Editing a minibinder against a dodecin flavoprotein

An arginine stands on a helix of the target, a dodecin flavoprotein from Acetobacteraceae, offering a binder both a charged tip and a greasy stem. Beside it runs a β-strand whose backbone is open to pairing. All structures and binding effects described here were computed, not measured.

The target sequence: MEDEVVYRRTDLVGSSKKSVSDAIETAIGRAAKTLRHIEWFEVGEIRGRVQDGKVAQYQVSIKVGFRVEA

The starting binder, 77 residues long: SSEFLEFLKDLVQELKEADEGDDYLIIMPSPEDVEEEYREYLEIYYEIVREFVENMGELKELVEELEALVELVEAAQ

A model of the two together, with the target as the first chain:
């Protein structure tokens, strides 16, 4: 392999009123507008706001991995 | 330089338009994407965001702290 490929990570914090999955999917979808070649994600912490015994908001920390050429 | 400042201003604007409980996205720029002279401000940004996340803070308070950071960066130019 003659070209060097560099992998980078960017941290994201996303939220959703609906679900953890929605928070992840929305965060990645918006990040993809400026980051090309996102190939994987890793969930860090899942937190949430609770009101009257119900989850009102999910908050998810995410690392995304993407490829850049050196 | 101007790219980090523009990032902060854009984020502040997006968050000011959101209500509490609305979905948000916060991007954490890597130190290598910020000019060396502004990296101490990036560390302040990280601390502001960390407190917001860890305390399940309010968007209004986050905006207020980020606006103060914008002013600090503007003064350094």
């Amino acid at each position: 392999m003659e070209d060097e490929v560099v992998y980078r990570r960017t941290d994201l914090v996303g939220s959703s009123k609906k679900s953890v999955s929605d928070a992840i999917e929305t965060a990645i979808g918006r990040a993809a507008k400026t980051l090309r070649h996102i190939e994987w994600f890793e969930v860090g912490e899942i937190r949430g706001r609770v009101q009257d015994g119900k989850v009102a908001q999910y908050q998810v920390s995410i690392k995304v991995g993407f490829r850049v050429e050196a | 330089s101007s790219e980090f400042l523009e990032f902060l201003k854009d984020l502040v604007q997006e968050l000011k338009e959101a209500d509490e409980g609305d979905d948000y996205l916060i991007i954490m720029p890597s130190p290598e994407d910020v000019e060396e002279e502004y990296r101490e401000y990036l560390e302040i940004y990280y601390e502001i965001v960390r407190e917001f996340v860890e305390n399940m803070g309010e968007l209004k308070e986050l905006v207020e702290e980020l606006e103060a950071l914008v002013e600090l960066v503007e003064a350094a130019q």

That arginine is the target's Arg30. In the starting model, binder residues 23 to 28 formed a strand alongside the target's Asp11, Val13 and Ser15. The binder's second helix and the loop after it met the target's Arg47, Gly48, Arg49 and Gln59. Each candidate was built on, and compared with, the best design so far, called the template. Edits always refer to binder positions.

The first candidate combined G21D and D22A in the loop before the binder's strand. Gly21 had only grazed the target, while the binder's Asp22 made a backbone hydrogen bond with target Ser15. The way I read the prediction, the pair was a non-event for binding, and the template stayed. Ala22 lost that bond and Asp21 gained one with target Lys17, perhaps an even trade.

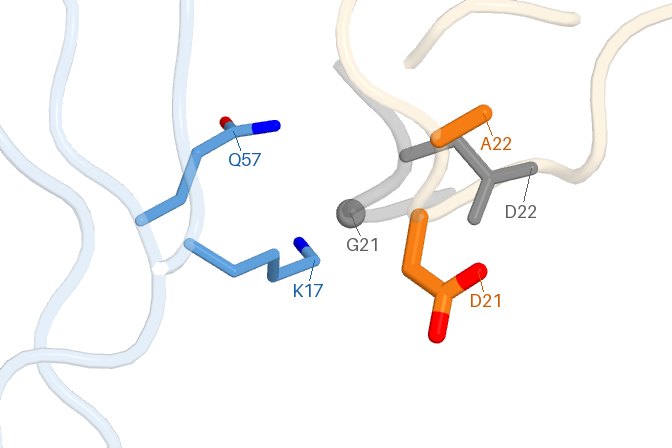
D22A and G21D near target Lys17 and Gln57, with old side chains gray, new ones orange and target residues blue. Throughout, dashed lines are the polar contacts of just the one model drawn; the text follows the consensus of the predictions, so the two can differ.

Next came L25E and E54D. The binder's Leu25 had rested on target Leu12, Ala27 and Arg30, and its Glu54 made a backbone hydrogen bond with target Arg47. Relative to the template, the edits greatly weakened the predicted association and were dropped. No reliable bound arrangement emerged. Pressing a carboxylate against a largely nonpolar patch means stripping away its water, a plausible cost, though E54D may have contributed.

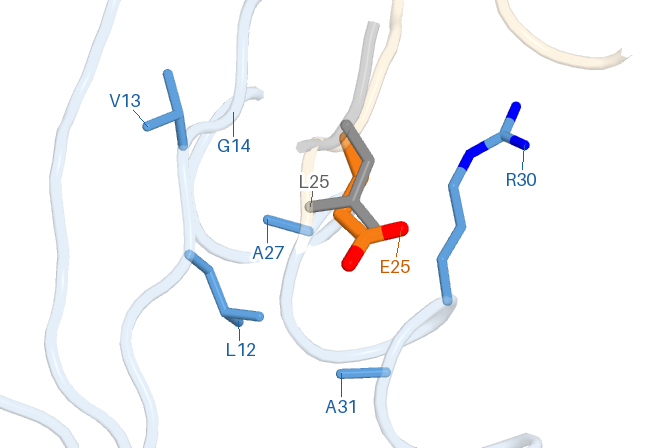
L25E with target Leu12, Ala27, Arg30 and their neighbors.

D23A and L25V both changed the binder's strand. Asp23 had touched target Ser15 and Ser16 and hydrogen-bonded to the backbone of Lys17, but lay near the target's Asp22. Leu25 occupied the patch just described. The candidate was predicted to bind better and became the template. Ala23 settled against target Ser16 and Thr26, Val25 kept the leucine's partners, and binder Glu58 gained a salt bridge with target Arg49. Relief of repulsion between the aspartates may have helped, as may valine's preference for strands.

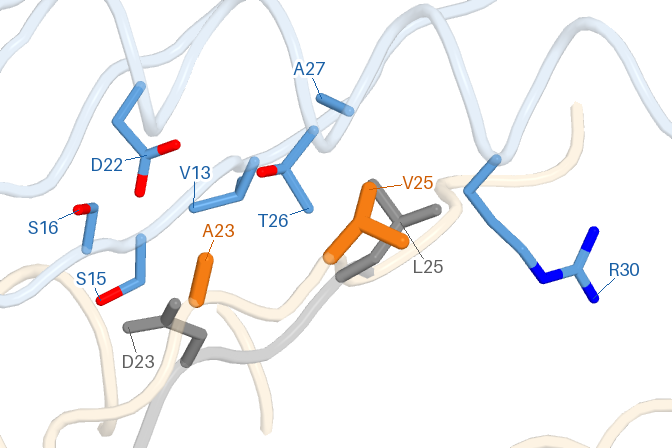
L25V and D23A among target Ser16, Asp22, Thr26, Ala27 and Arg30.

E14D shortened a residue of the binder's first helix that leaned on target Arg30 and formed a salt bridge with it. The accompanying I26L changed a residue paired backbone to backbone with target Val13. This variant was annotated as lowering predicted affinity and was set aside. Both the bridge and the pairing survived, and Leu26 even packed on Val13, but Asp14 no longer leaned on Arg30 and the Glu58 bridge disappeared. Aspartate suits helices less than glutamate, and leucine suits strands less than isoleucine, so either could have been responsible.

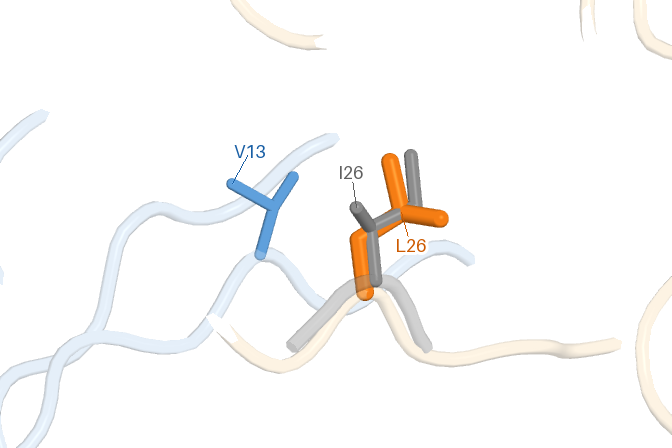
I26L beside target Val13.

The following candidate carried D33N, V53M and G57L. The binder's Asp33 had formed a salt bridge with target Arg8, Val53 packed against target Val13 and Gln59, and Gly57 made a backbone hydrogen bond with target Arg49. As for these edits, the binder ended up binding far worse in the model, and none was kept. Met53 retained the valine's contacts, but Asn33 and Leu57 made no lasting ones. Neutralizing the aspartate and stiffening the loop at a glycine were both possible causes.

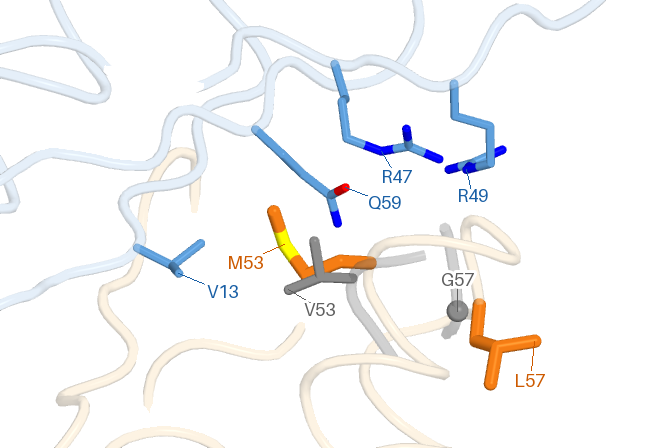
V53M and G57L with target Val13, Arg47, Arg49 and Gln59.

A18D and M56F altered two binder loops. Ala18 had no regular partner, whereas Met56 lay across target Arg47, Gly48, Arg49 and Gln59. As I see it, the pair was a predicted gain for binding, and it became the template. Phe56 covered the same four residues and binder Val53 gained a backbone hydrogen bond with Gln59, although the binder's hydrogen bonds and salt bridge to Arg49 were lost. Since Asp18 stayed clear of the target, the ring is the likelier contributor. Glycine's missing side chain leaves room for a flat group between the arginines.

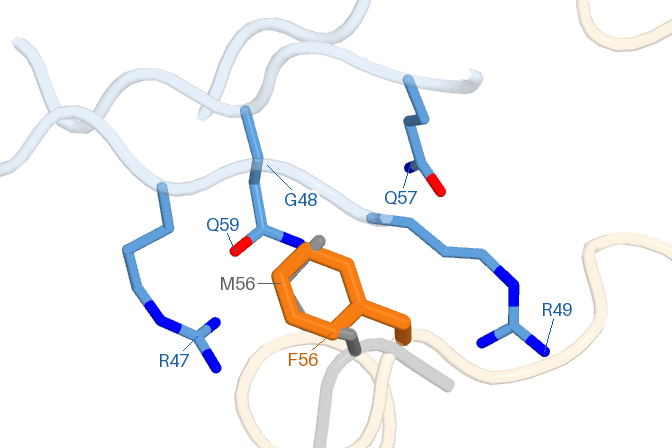
M56F with target Arg47, Gly48, Arg49, Gln57 and Gln59.

G21W, Y24A and D33Y were tried together. The binder's Gly21 had brushed target Lys17, and Asp33 bridged to Arg8. Its Tyr24 paired with and packed on target Ser15 while hydrogen-bonding to Gln57. Against the template, the computed association weakened sharply, and the candidate was discarded. Trp21 added almost no contact, Ala24 held Ser15 only through hydrogen bonds, and Tyr33 touched Arg8 without a charge to offer. Two polar side-chain interactions vanished at once, which may explain the loss.

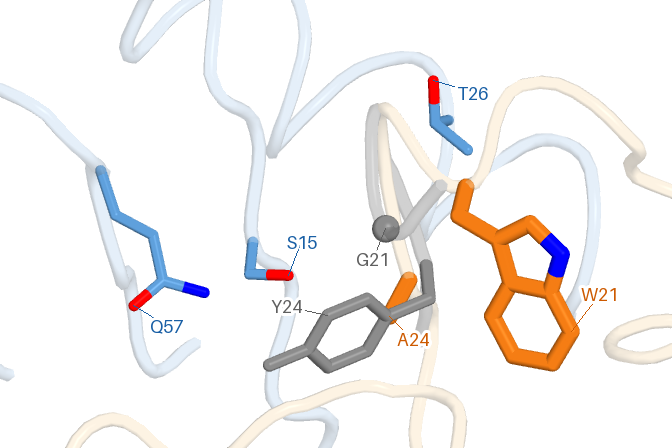
Y24A and G21W with target Ser15, Thr26 and Gln57.

G21W appeared again with I27N and E54S. Besides Gly21 near target Lys17, this changed the binder's Ile27, which packed on target Leu12, and Glu54, with its backbone bond to Arg47. This candidate probably bound far worse, according to the prediction, and the template stood. Trp21 now rested on Lys17 and the other two positions kept their partners, so the contacts do not explain the result. A polar asparagine may simply be a poor neighbor for leucine.

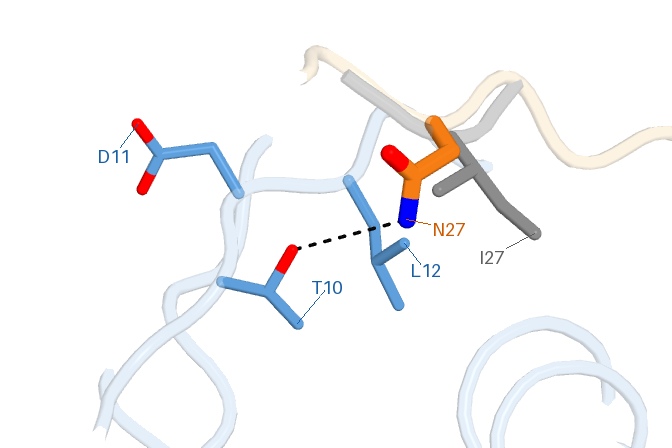
I27N beside target Thr10, Asp11 and Leu12.

Then came M28L, D33K and F56T. The binder's Met28 had paired with and packed on target Asp11, Asp33 held Arg8, and Phe56 covered the surface around Gly48. The variant was classed as strongly affinity-lowering in the model and went no further. Leu28 behaved like the methionine, but Lys33 made no stable contact, as expected of a positive charge facing arginine. The smaller Thr56 no longer reached target Gln59. Either change could have been costly.

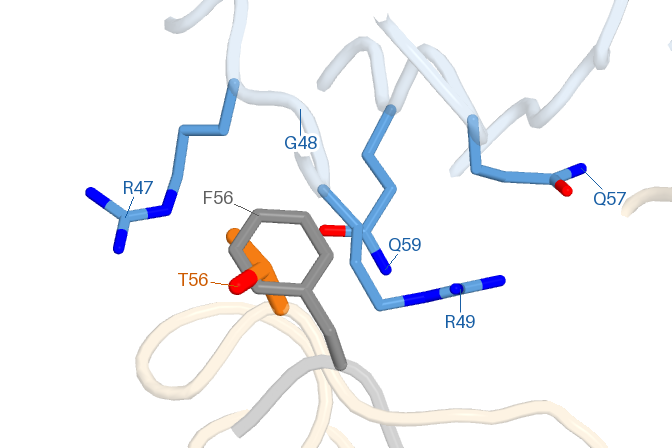
F56T with target Arg47, Gly48, Arg49, Gln57 and Gln59.

Y24L was paired with N55E. The binder's Tyr24 had engaged target Ser15 and Gln57, while Asn55 had no steady partner. With these edits, the binder ended up with much poorer predicted binding, so neither was retained. Leu24 preserved the pairing and packing at Ser15 but could not hydrogen-bond to Gln57, and Glu55 stayed out of contact. Taken with the alanine variant, this suggests that the tyrosine's reach and hydroxyl mattered.

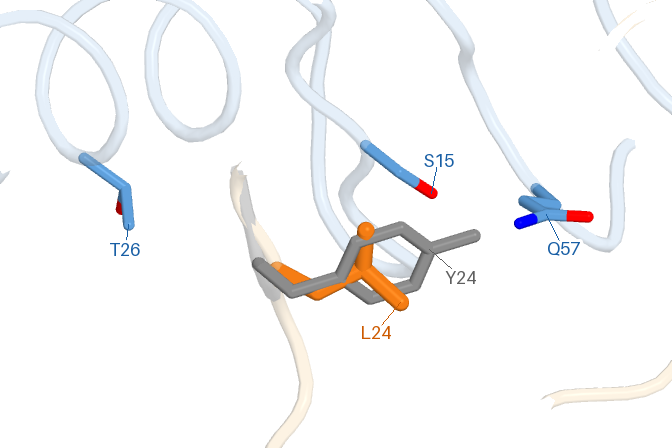
Y24L with target Ser15, Thr26 and Gln57.

A23D and F56M restored two starting residues. The binder's Ala23 had been sitting on target Ser16 and Thr26, and Phe56 on the surface around Gly48. To my eye, the computed result was a loss for binding, and the template was unchanged. Asp23 regained its bond to the target's Lys17 backbone but again approached the target's Asp22. Met56 recovered a backbone bond to Arg49. Those bonds apparently did not make up for restoring the repulsion and removing the ring, two effects that were not separated.

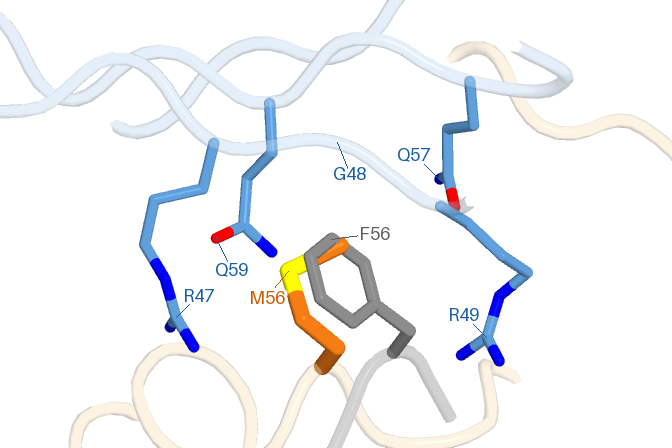
F56M with target Arg47, Gly48, Arg49, Gln57 and Gln59.

Another candidate combined Q13E, E14A and M28I. The binder's Gln13 had no lasting contact, Glu14 packed on and bridged to target Arg30, and Met28 paired with target Asp11. Relative to the template, these edits strengthened the predicted association, and all were carried forward. Glu13 and Ala14 made no steady contacts, and Ile28 matched the methionine's, so the contacts offer no explanation. Alanine favors helices and isoleucine favors strands, which may have steadied the binder. The Arg30 salt bridge was evidently dispensable here.

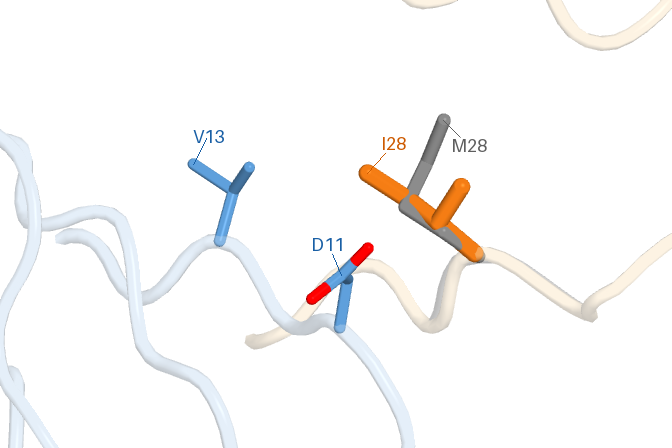
M28I beside target Asp11 and Val13.

S30A and Y46R changed a loop residue and a helix residue of the binder, neither in regular contact with the target. The candidate was expected to bind about as well as the template, which was kept. Ala30 just grazed target Arg9 and Arg46 found no partner, consistent with peripheral positions.

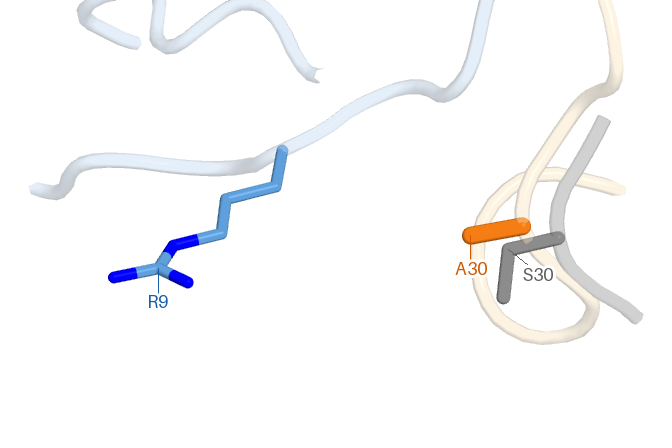
S30A near target Arg9.

V25A and I28F returned to the binder's strand, where Val25 touched target Leu12, Ala27 and Arg30, and Ile28 lay against Asp11. The variant was annotated as preserving predicted affinity and did not replace the template. Ala25 exchanged target Leu12 for Thr26, while Phe28 spread onto Leu12 and Val13. Either both positions tolerated a change of size, or one edit offset the other.

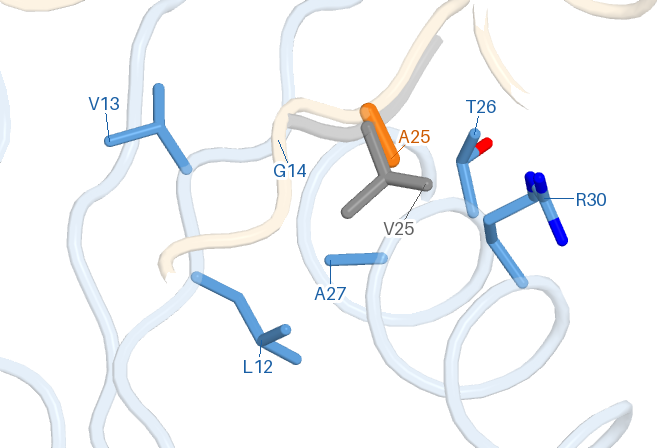
V25A with target Leu12, Thr26, Ala27 and Arg30.

I48M, K60E and E61D fell in the binder's second and third helices, at positions without steady target contacts. Here the binder ended up binding about as well as before in the model, and the template remained. The new residues were equally uninvolved, which probably explains why even a charge reversal made little difference.

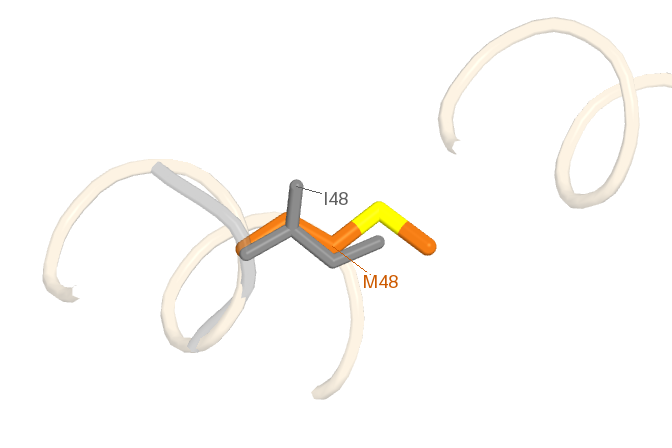
I48M, with no target residue close enough to be drawn.

E20G, E51D and E58D each trimmed a binder glutamate. Glu20 had skimmed target Lys17, and the other two had no consistent partners by this stage. I read the prediction as a non-event for binding, and the edits were left behind. None of the replacements held the target. The binder's Asp22 moved its salt bridge from target Lys17 to Lys18, presumably a comparable partner.

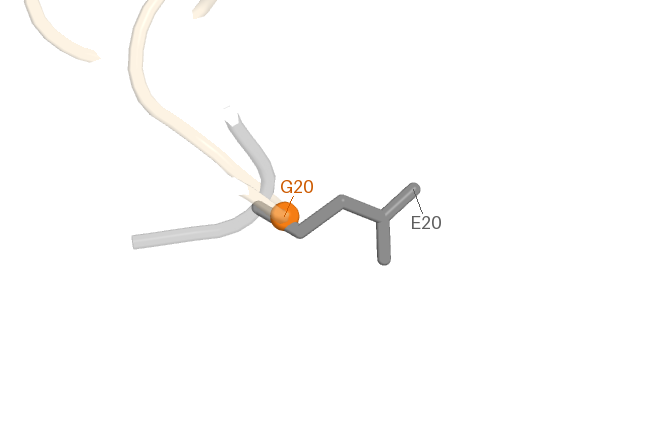
E20G, with no target residue near enough to be shown.

V25K and F56L changed the binder's valine against target Leu12, Ala27 and Arg30 and its ring over Gly48. Compared with the template, the modelled association was far weaker, and the pair was rejected. The model found no dependable way to seat the binder. Lysine would put a charge on the nonpolar patch, next to a like-charged arginine, echoing the earlier trouble with glutamate. The loss of the ring may have added to it.

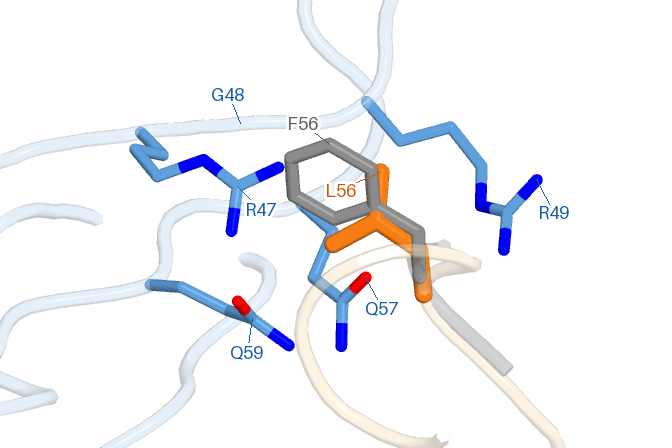
F56L with target Arg47, Gly48, Arg49, Gln57 and Gln59.

V53A and F56V shrank two nearby binder side chains. Val53 had packed on target Val13 and Gln59, and Phe56 on Arg47, Gly48, Arg49 and Gln59. This candidate was predicted to bind far worse than the template and was not kept. Ala53 lost its packing, and Val56 covered only Gly48 and Arg49. New backbone hydrogen bonds to Arg49 apparently could not replace the lost surface contact.

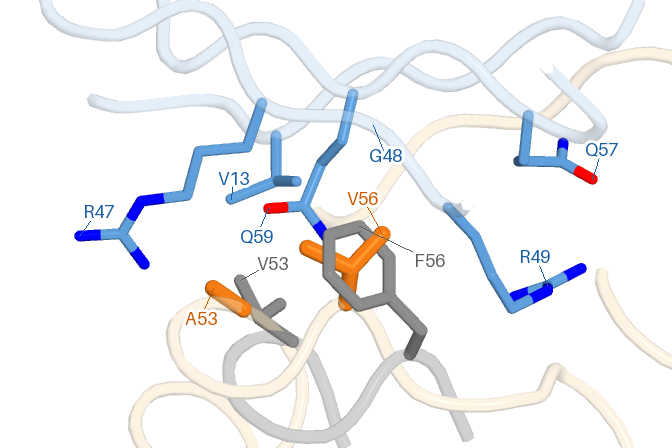
F56V and V53A with target Val13, Arg47, Gly48, Arg49 and Gln59.

The best design overall carried Q13E, E14A, A18D, D23A, L25V, M28I and M56F. It was predicted to bind far better than the start, with a confidently modelled interface.

Its sequence: SSEFLEFLKDLVEALKEDDEGDAYVIIIPSPEDVEEEYREYLEIYYEIVREFVENFGELKELVEELEALVELVEAAQ

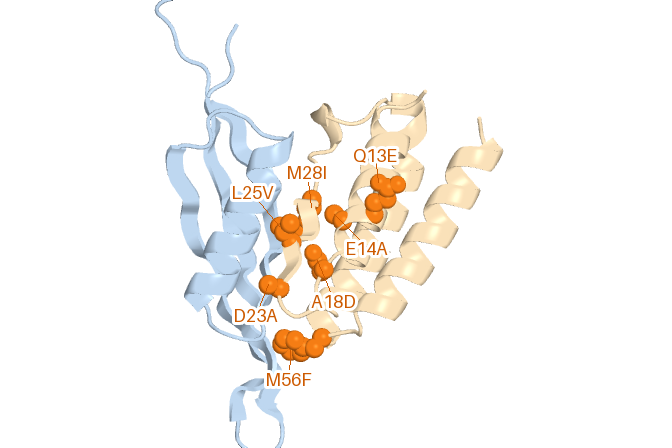
The final complex, with the target pale blue, the binder pale orange and side chains that differ from the start as orange spheres.

For this target, the predictions favor a binder strand whose backbone at positions 24, 26 and 28 pairs with target Ser15, Val13 and Asp11. Along it, they favor alanine at 23 near the target's Asp22, tyrosine at 24 reaching Gln57, a compact nonpolar residue at 25 against Leu12, Ala27 and Arg30, and isoleucine at 26 and 27. Position 28 accommodated several hydrophobic residues. Beyond the strand, they favor aspartate at 33 for target Arg8, valine at 53 against Val13 and Gln59, and phenylalanine at 56 across Arg47, Gly48, Arg49 and Gln59.

The predictions argue against an acid at binder position 23, either charge at 25, losing the tyrosine at 24 or the acid at 33, and small side chains at 53 and 56. Because every candidate combined edits, these preferences are inferences from recurring patterns. A salt bridge to the prominent target Arg30 appeared optional, while packing against it persisted in the best design.